The target is an HPt domain-containing protein from Halieaceae, possibly a single domain of it: MILGKFRAEIAGDIAALGELAASGDPEPIRALAHRLKGTCSNAQAMPISNVAKLLQTAMAAGDMSQAPGLINALQLERESLEQYLADKGL

The starting binder is a nanobody (VHH): QVQLQESGGGLVQAGGSLRLSCAASGSTSGINAMGWYRQAPGKQRELVAVIVRSFKYYADSVKGRFTISRDNAKNTVYLQMDSLRPEDTAVYYCNANRYGYVPQQYWGQGTQVTVSS

Predicted structure:
Amino acid sequence: MILGKFRAEIAGDIAALGELAASGDPEPIRALAHRLKGTCSNAQAMPISNVAKLLQTAMAAGDMSQAPGLINALQLERESLEQYLADKGL
Amino acid sequence: QVQLQESGGGLVQAGGSLRLSCAASGSTSGINAMGWYRQAPGKQRELVAVIVRSFKYYADSVKGRFTISRDNAKNTVYLQMDSLRPEDTAVYYCNANRYGYVPQQYWGQGTQVTVSS
Repeated sequence: MILGKFRAEIAGDIAALGELAASGDPEPIRALAHRLKGTCSNAQAMPISNVAKLLQTAMAAGDMSQAPGLINALQLERESLEQYLADKGL
Repeated sequence: QVQLQESGGGLVQAGGSLRLSCAASGSTSGINAMGWYRQAPGKQRELVAVIVRSFKYYADSVKGRFTISRDNAKNTVYLQMDSLRPEDTAVYYCNANRYGYVPQQYWGQGTQVTVSS
């Protein structure tokens, strides 16, 4: 996987999660969180993958109240990854 | 305000195909998620499919038979419905969502799909 493509894809997926949350339906959010978990796990981005798993689990239970906080946590972990990459000159 | 206009509904025999269209007009900037819901008589409205950015979601009951797509230049979302079954009979509603400080949701008037055996 090309690093730039991976970074763009997870940024887009997290943005899409926020946009889906406006609908109030948990199932599309669960499905996208599952994909994000797999993408990040395959790329060894485990902090993002672990939060995606929490979001997937909450949406599978229908608990929309957790969606805003967990989506925000995804964004914070993505920002932490971006900072780590910037520190490495990438 | 956003107006959603559905088209493409009708009567079709089981096993047949229909293509629904939903054209969005008005203040469409910021419309990110678009999709289709359906409501059969005596049932609650249910999500059929949604498209947001490159992500597509389908209800289990239609997965593999229905395909959602979007033409951003025309602000139009499509639902290709293949291998139709009598249980797909419903009014199909287009839905659009604007994400932002005050999220907004818009609905079309609905288009009838009737699948005869």

Residues are numbered sequentially along each chain, not by an antibody scheme. The site is a helical surface that runs from target Ala15 to Ser23, through Asp25 in a loop, and on from Glu27 to Arg35. Nonpolar residues such as Ala16, Leu20, Pro28 and Leu32 lie among acidic ones. The nanobody meets this surface with all three CDRs and with framework Tyr37 and Leu47.

All structures and outcomes here are computational predictions, and none has been checked by experiment. Mutations are always in the binder. Each variant is built on and compared with the template, the best design so far.

## Variant 1

Tyr57→Gly removes a CDR2 ring that rests on target Glu27, Pro28 and Ala31. The variant underperforms severely in silico and is discarded. No reliable pose emerges, perhaps because glycine leaves this patch uncovered and loosens the backbone.

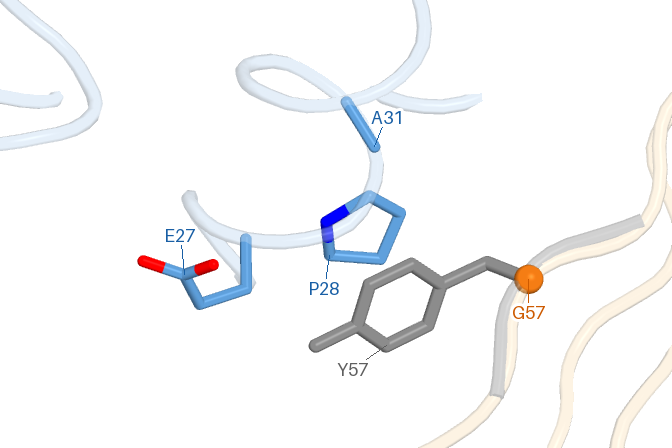
Tyr57→Gly laid onto the template pose beside target Glu27, Pro28 and Ala31, with the old side chain gray, the new residue orange and target residues blue. Only one of the repeated predictions is pictured each time, with dashes for its possible hydrogen bonds; some don't hold up in repeat predictions, and the text doesn't count them.

## Variant 2

Phe55→Tyr adds a hydroxyl to the CDR2 ring that contacts target Leu20, Ala31 and Leu32. The modelled interface deteriorates sharply, and Phe55 stays. The binder cannot be placed with confidence; a polar tip may be costly to bury among these nonpolar residues.

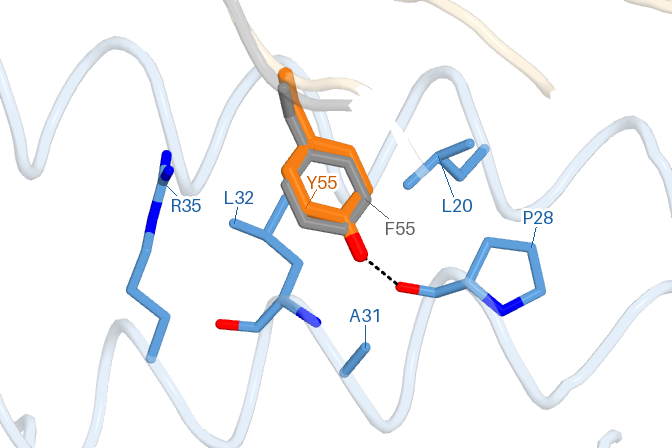
Phe55→Tyr with target Leu20, Pro28, Ala31, Leu32 and Arg35.

## Variant 3

Phe55→Leu offers the same three target residues a smaller, aliphatic side chain. This is predicted to weaken binding greatly and is dropped. The pose is again uncertain, suggesting that the patch needs the size or flat shape of the ring as well as its nonpolar character.

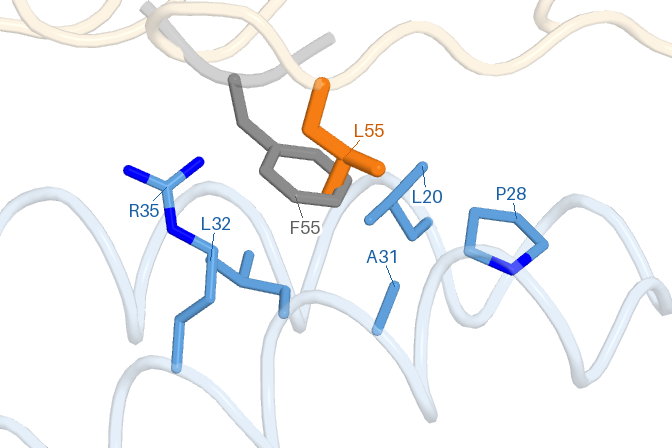
Phe55→Leu with target Leu20, Pro28, Ala31, Leu32 and Arg35.

## Variant 4

In Ala33→Thr + Val52→Ala + Arg53→Gly, CDR1 Ala33 only grazes target Glu19. In CDR2, Val52 contacts Ala16, Glu19 and Leu20, while Arg53 touches Ala16 and forms a salt bridge with Glu19. The combination falls far below the template in silico and is rejected. It has no dependable pose. Trimming two adjacent contact residues could explain this, but the three effects cannot be separated.

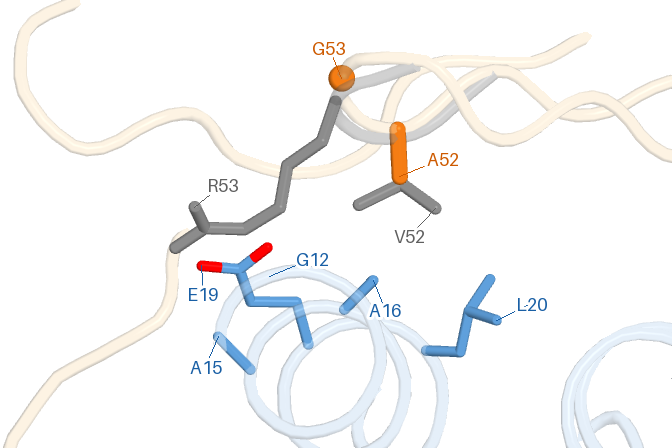
Val52→Ala + Arg53→Gly laid onto the template pose, with target Ala16, Glu19 and Leu20.

## Variant 5

Tyr99→Ser shrinks a CDR3 residue lying against target Gly18 and Glu19. The modelled interface improves, and this variant becomes the template. Ser99 touches only Glu19, so added contact does not explain the gain. The ring may have crowded the helix.

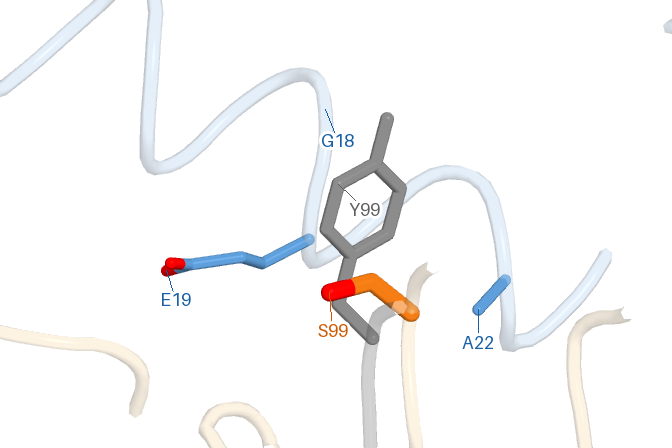
Tyr99→Ser with target Gly18, Glu19 and Ala22.

## Variant 6

Ala33→Thr, on its own, enlarges the residue that skims target Glu19. It underperforms in silico and is not kept. Thr33 forms a hydrogen bond to the Glu19 backbone, but binder Pro103 loses contact with target Ala22. The branched side chain may shift the binder enough to outweigh the new bond.

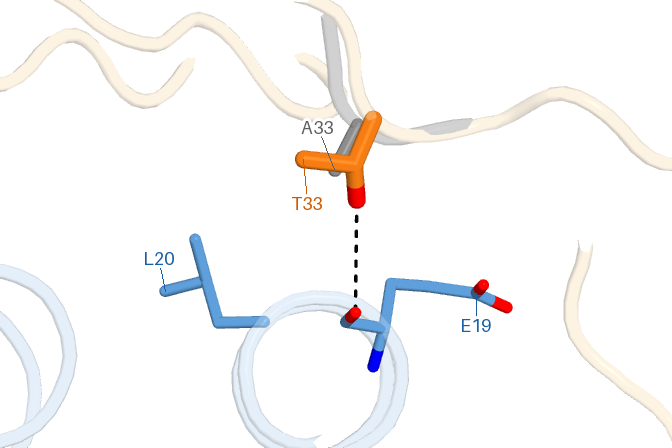
Ala33→Thr with target Glu19 and Leu20.

## Variant 7

Arg53→Asn replaces a side chain that, in this template, lies along target Ala15, Ala16 and Glu19 and pairs with the Glu19 charge. Binding is predicted to weaken, so Arg53 remains. Asn53 hydrogen-bonds to the backbone of target Gly12, and binder Ser99 gains a bond to Glu19. These apparently do not make up for the lost packing and salt bridge.

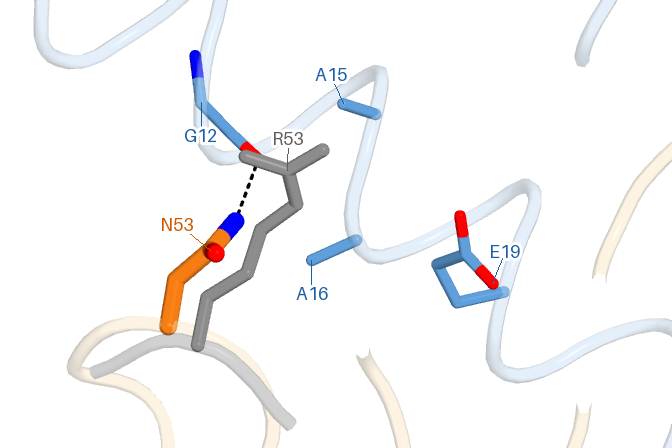
Arg53→Asn with target Gly12, Ala15, Ala16 and Glu19.

## Variant 8

Ser99→Asn puts an amide where serine touches target Glu19. The modelled interface deteriorates, and serine is retained. Asn99 makes the same contact, which leaves the cause open, although both the tyrosine and asparagine results fit a preference for a small residue.

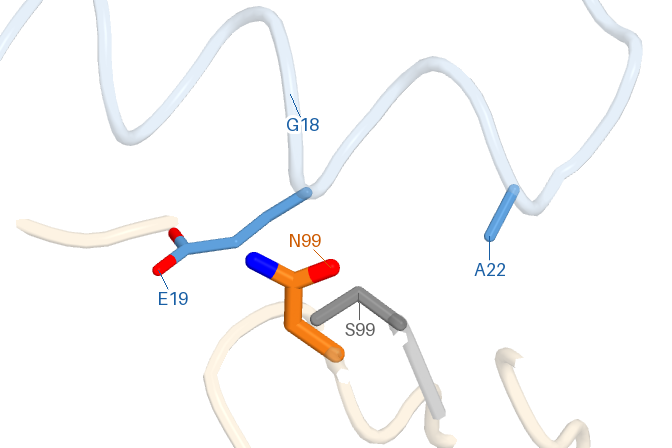
Ser99→Asn with target Gly18, Glu19 and Ala22.

## Variant 9

Asn97→His introduces a ring into CDR3, where asparagine contacts target Ala22 and Ser23. This variant underperforms the template in silico and is set aside. His97 keeps both contacts, but binder Pro103 parts from Ala22, possibly displaced by the rigid ring.

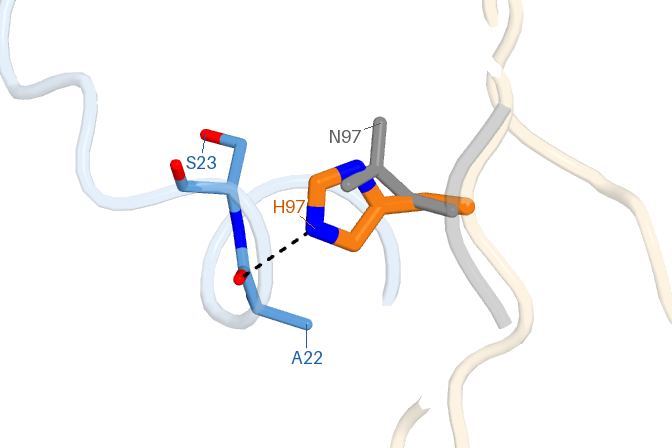
Asn97→His with target Ala22 and Ser23.

## Variant 10

Phe55→Leu is now tested with Ser99 present, again replacing the ring against target Leu20, Ala31 and Leu32. The modelled interface deteriorates drastically, and the template stands. As before, no trustworthy pose is found, so the apparent need for the ring holds in both backgrounds.

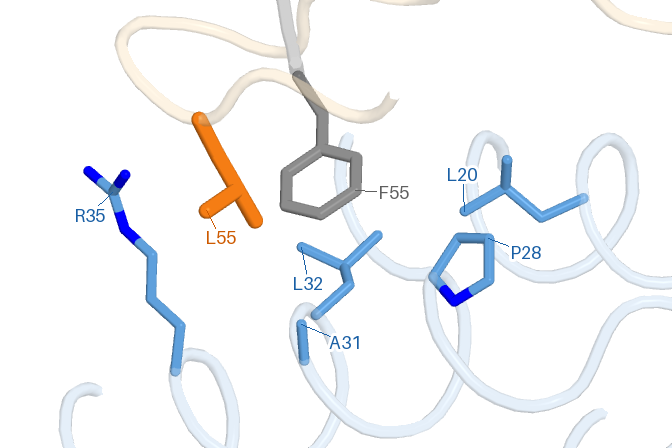
Phe55→Leu with target Leu20, Pro28, Ala31, Leu32 and Arg35.

## Variant 11

Asn97→Ile places a branched hydrocarbon where the amide meets target Ala22 and Ser23. The mutation is predicted to strengthen binding and joins Ser99 in the template. Its partners are unchanged. Isoleucine probably suits the alanine methyl group better than asparagine or histidine, and it has no polar group to strip of water.

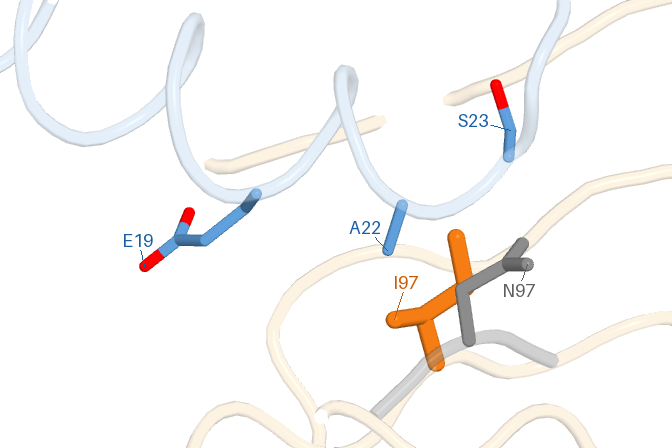
Asn97→Ile with target Glu19, Ala22 and Ser23.

## Variant 12

Asn32→His + Val50→Ile + Arg53→Phe spans CDR1 and CDR2. Asn32 hydrogen-bonds to target Glu19, Val50 contacts Leu20 and Pro28, and Arg53 here touches Gly12 and Ala16 while forming its Glu19 salt bridge. The variant outperforms the template in silico, and all three mutations are carried forward.

His32 touches Glu19 without the hydrogen bond, Ile50 keeps valine's partners, and Phe53 covers Ala15, Ala16 and Glu19. Binder Gln105 gains a hydrogen bond to the target Ser23 backbone, while Phe55 loses Ala31. Fuller nonpolar packing may offset the lost polar pairings, but no single mutation can be credited.

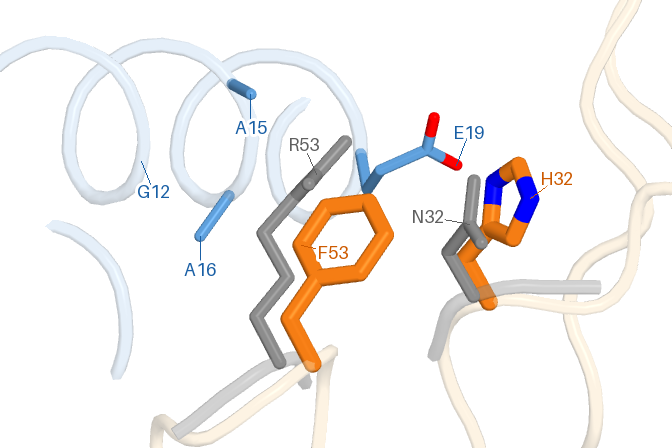
Arg53→Phe + Asn32→His with target Gly12, Ala15, Ala16 and Glu19.

## Variant 13

His32→Asn + Val52→Ala + Phe53→Arg alters three residues that touch target Glu19. Val52 also contacts Ala16 and Leu20, and Phe53 contacts Ala15 and Ala16. Predicted binding weakens, and the set is rejected. The salt bridge returns and binder Phe55 regains Ala31, but Ala52 falls short of Glu19 and binder Tyr37 loses its packing against Asp25. Thinner packing may be responsible, though the mutations are confounded.

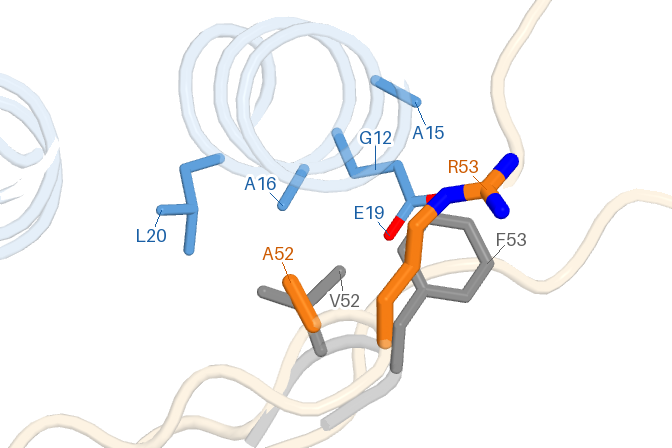
Phe53→Arg + Val52→Ala with target Ala15, Ala16, Glu19 and Leu20.

## Variant 14

His32→Asn alone reverts the CDR1 residue beside target Glu19. The modelled interface is essentially unchanged in quality, and His32 stays. Asn32 restores the hydrogen bond to Glu19 without evident benefit, perhaps because water competes for it. Histidine is therefore unlikely to explain the gain in variant 12.

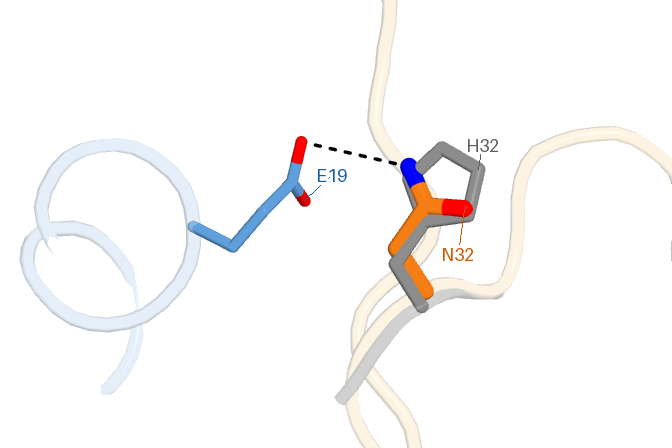
His32→Asn with target Glu19.

## Variant 15

Phe53→Trp + Phe55→Tyr + Tyr57→Met exchanges three CDR2 rings. Phe53 covers target Ala15, Ala16 and Glu19, Phe55 meets Leu20 and Leu32, and Tyr57 lies over Glu27, Pro28 and Ala31. In silico the variant underperforms by a wide margin and is discarded. Its placement is unresolved. Tyr55 had a similar effect alone, so little can be concluded about Trp53 or Met57.

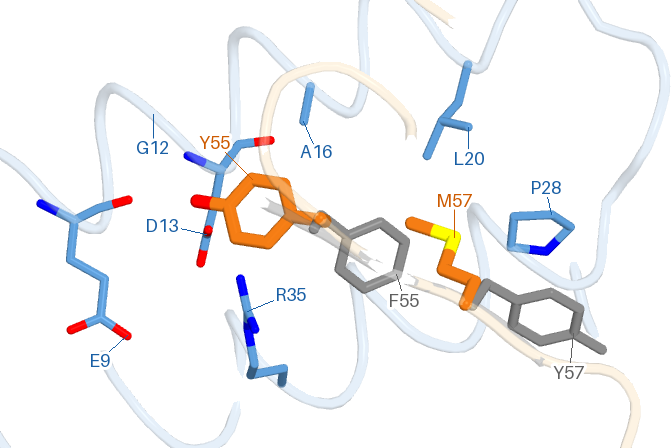
Phe55→Tyr + Tyr57→Met laid onto the template pose, with target Ala16, Leu20, Pro28 and Arg35.

## Variant 16

Phe53→Arg + Ser54→Thr + Lys56→Ile replaces the ring on target Ala15, Ala16 and Glu19, plus two CDR2 residues with no stable target contact. Predicted binding is about level, and the template is retained.

Arg53 recovers the Glu19 salt bridge, Thr54 hydrogen-bonds to target Arg35, and Ile56 remains out of contact. Binder Phe55 adds Ala31 and Arg35, and Ser99 touches Glu19. However, binder Tyr37 loses Asp25 and Ile50 loses Pro28, so the gains and losses may cancel.

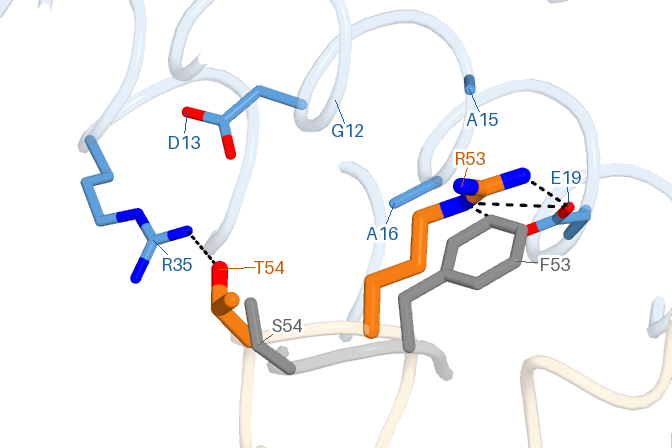
Phe53→Arg + Ser54→Thr with target Ala15, Ala16, Glu19 and Arg35.

## Variant 17

Val52→Ala, now isolated, shortens the side chain set among target Ala16, Glu19 and Leu20. The modelled interface deteriorates, so valine is kept. Ala52 no longer reaches Glu19, and binder Gln105 loses its bond to the Ser23 backbone, although Phe55 regains Ala31. Valine likely fills a space that alanine cannot, which could also account for variant 13.

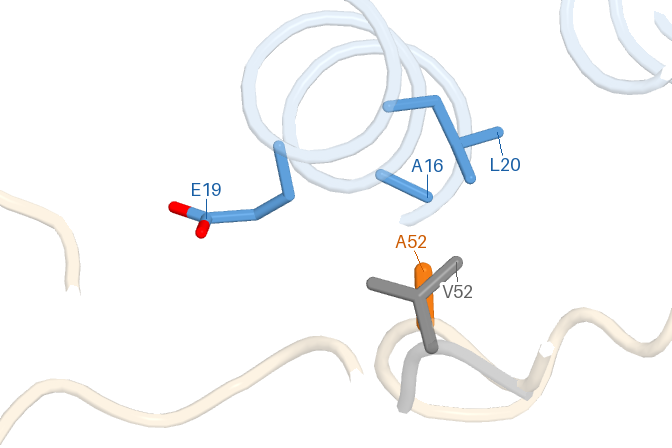
Val52→Ala with target Ala16, Glu19 and Leu20.

## Variant 18

Ile50→Tyr puts a large ring where isoleucine spans target Leu20 and Pro28. It underperforms in silico and is not adopted. Tyr50 retains only Leu20, and binder Gln105 loses a hydrogen bond to the target Ala22 backbone. The ring is probably too long for this space.

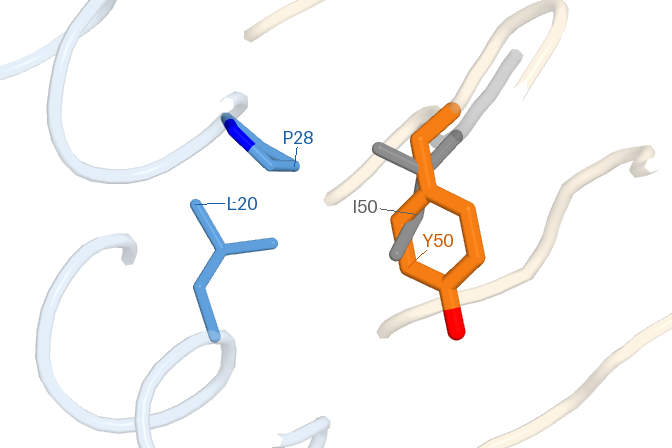
Ile50→Tyr with target Leu20 and Pro28.

## The final design

The best design is variant 12, which carries Asn32→His + Val50→Ile + Arg53→Phe + Asn97→Ile + Tyr99→Ser. It far outperforms the starting nanobody in silico, and its interface is predicted with confidence.

Its sequence is: QVQLQESGGGLVQAGGSLRLSCAASGSTSGIHAMGWYRQAPGKQRELVAIIVFSFKYYADSVKGRFTISRDNAKNTVYLQMDSLRPEDTAVYYCNAIRSGYVPQQYWGQGTQVTVSS

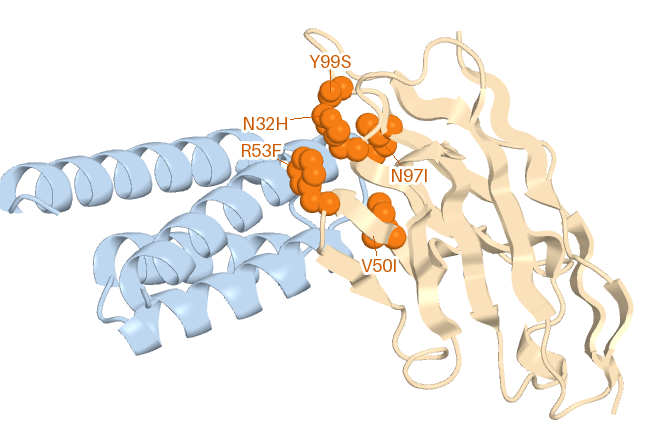
The final complex, with the target pale blue, the binder pale orange and side chains that differ from the start as orange spheres.

## What the target favors

The predictions favor a closely fitted nonpolar CDR2 face. Binder Phe55, against target Leu20 and Leu32, tolerates neither leucine nor tyrosine, and Tyr57 covers Glu27, Pro28 and Ala31. Branched aliphatic residues suit position 50, between Leu20 and Pro28, and position 52, beside Ala16 and Leu20. Position 53 appears to need a large side chain along Ala15 and Ala16, with either phenylalanine or arginine serving.

In CDR3, the models prefer isoleucine at 97 against target Ala22 and Ser23, and a small serine at 99. Framework Tyr37 and Leu47 meet Asp25, and Gln105 bonds to the Ala22 and Ser23 backbone, although these three binder residues were never varied. Position 32 accepts histidine or asparagine.

The predictions disfavor shrinking positions 52, 53 or 57, enlarging Ala33, and placing rings at 50, 97 or 99. Throughout, an added hydrogen bond or salt bridge is a poorer guide to predicted binding than well-matched packing.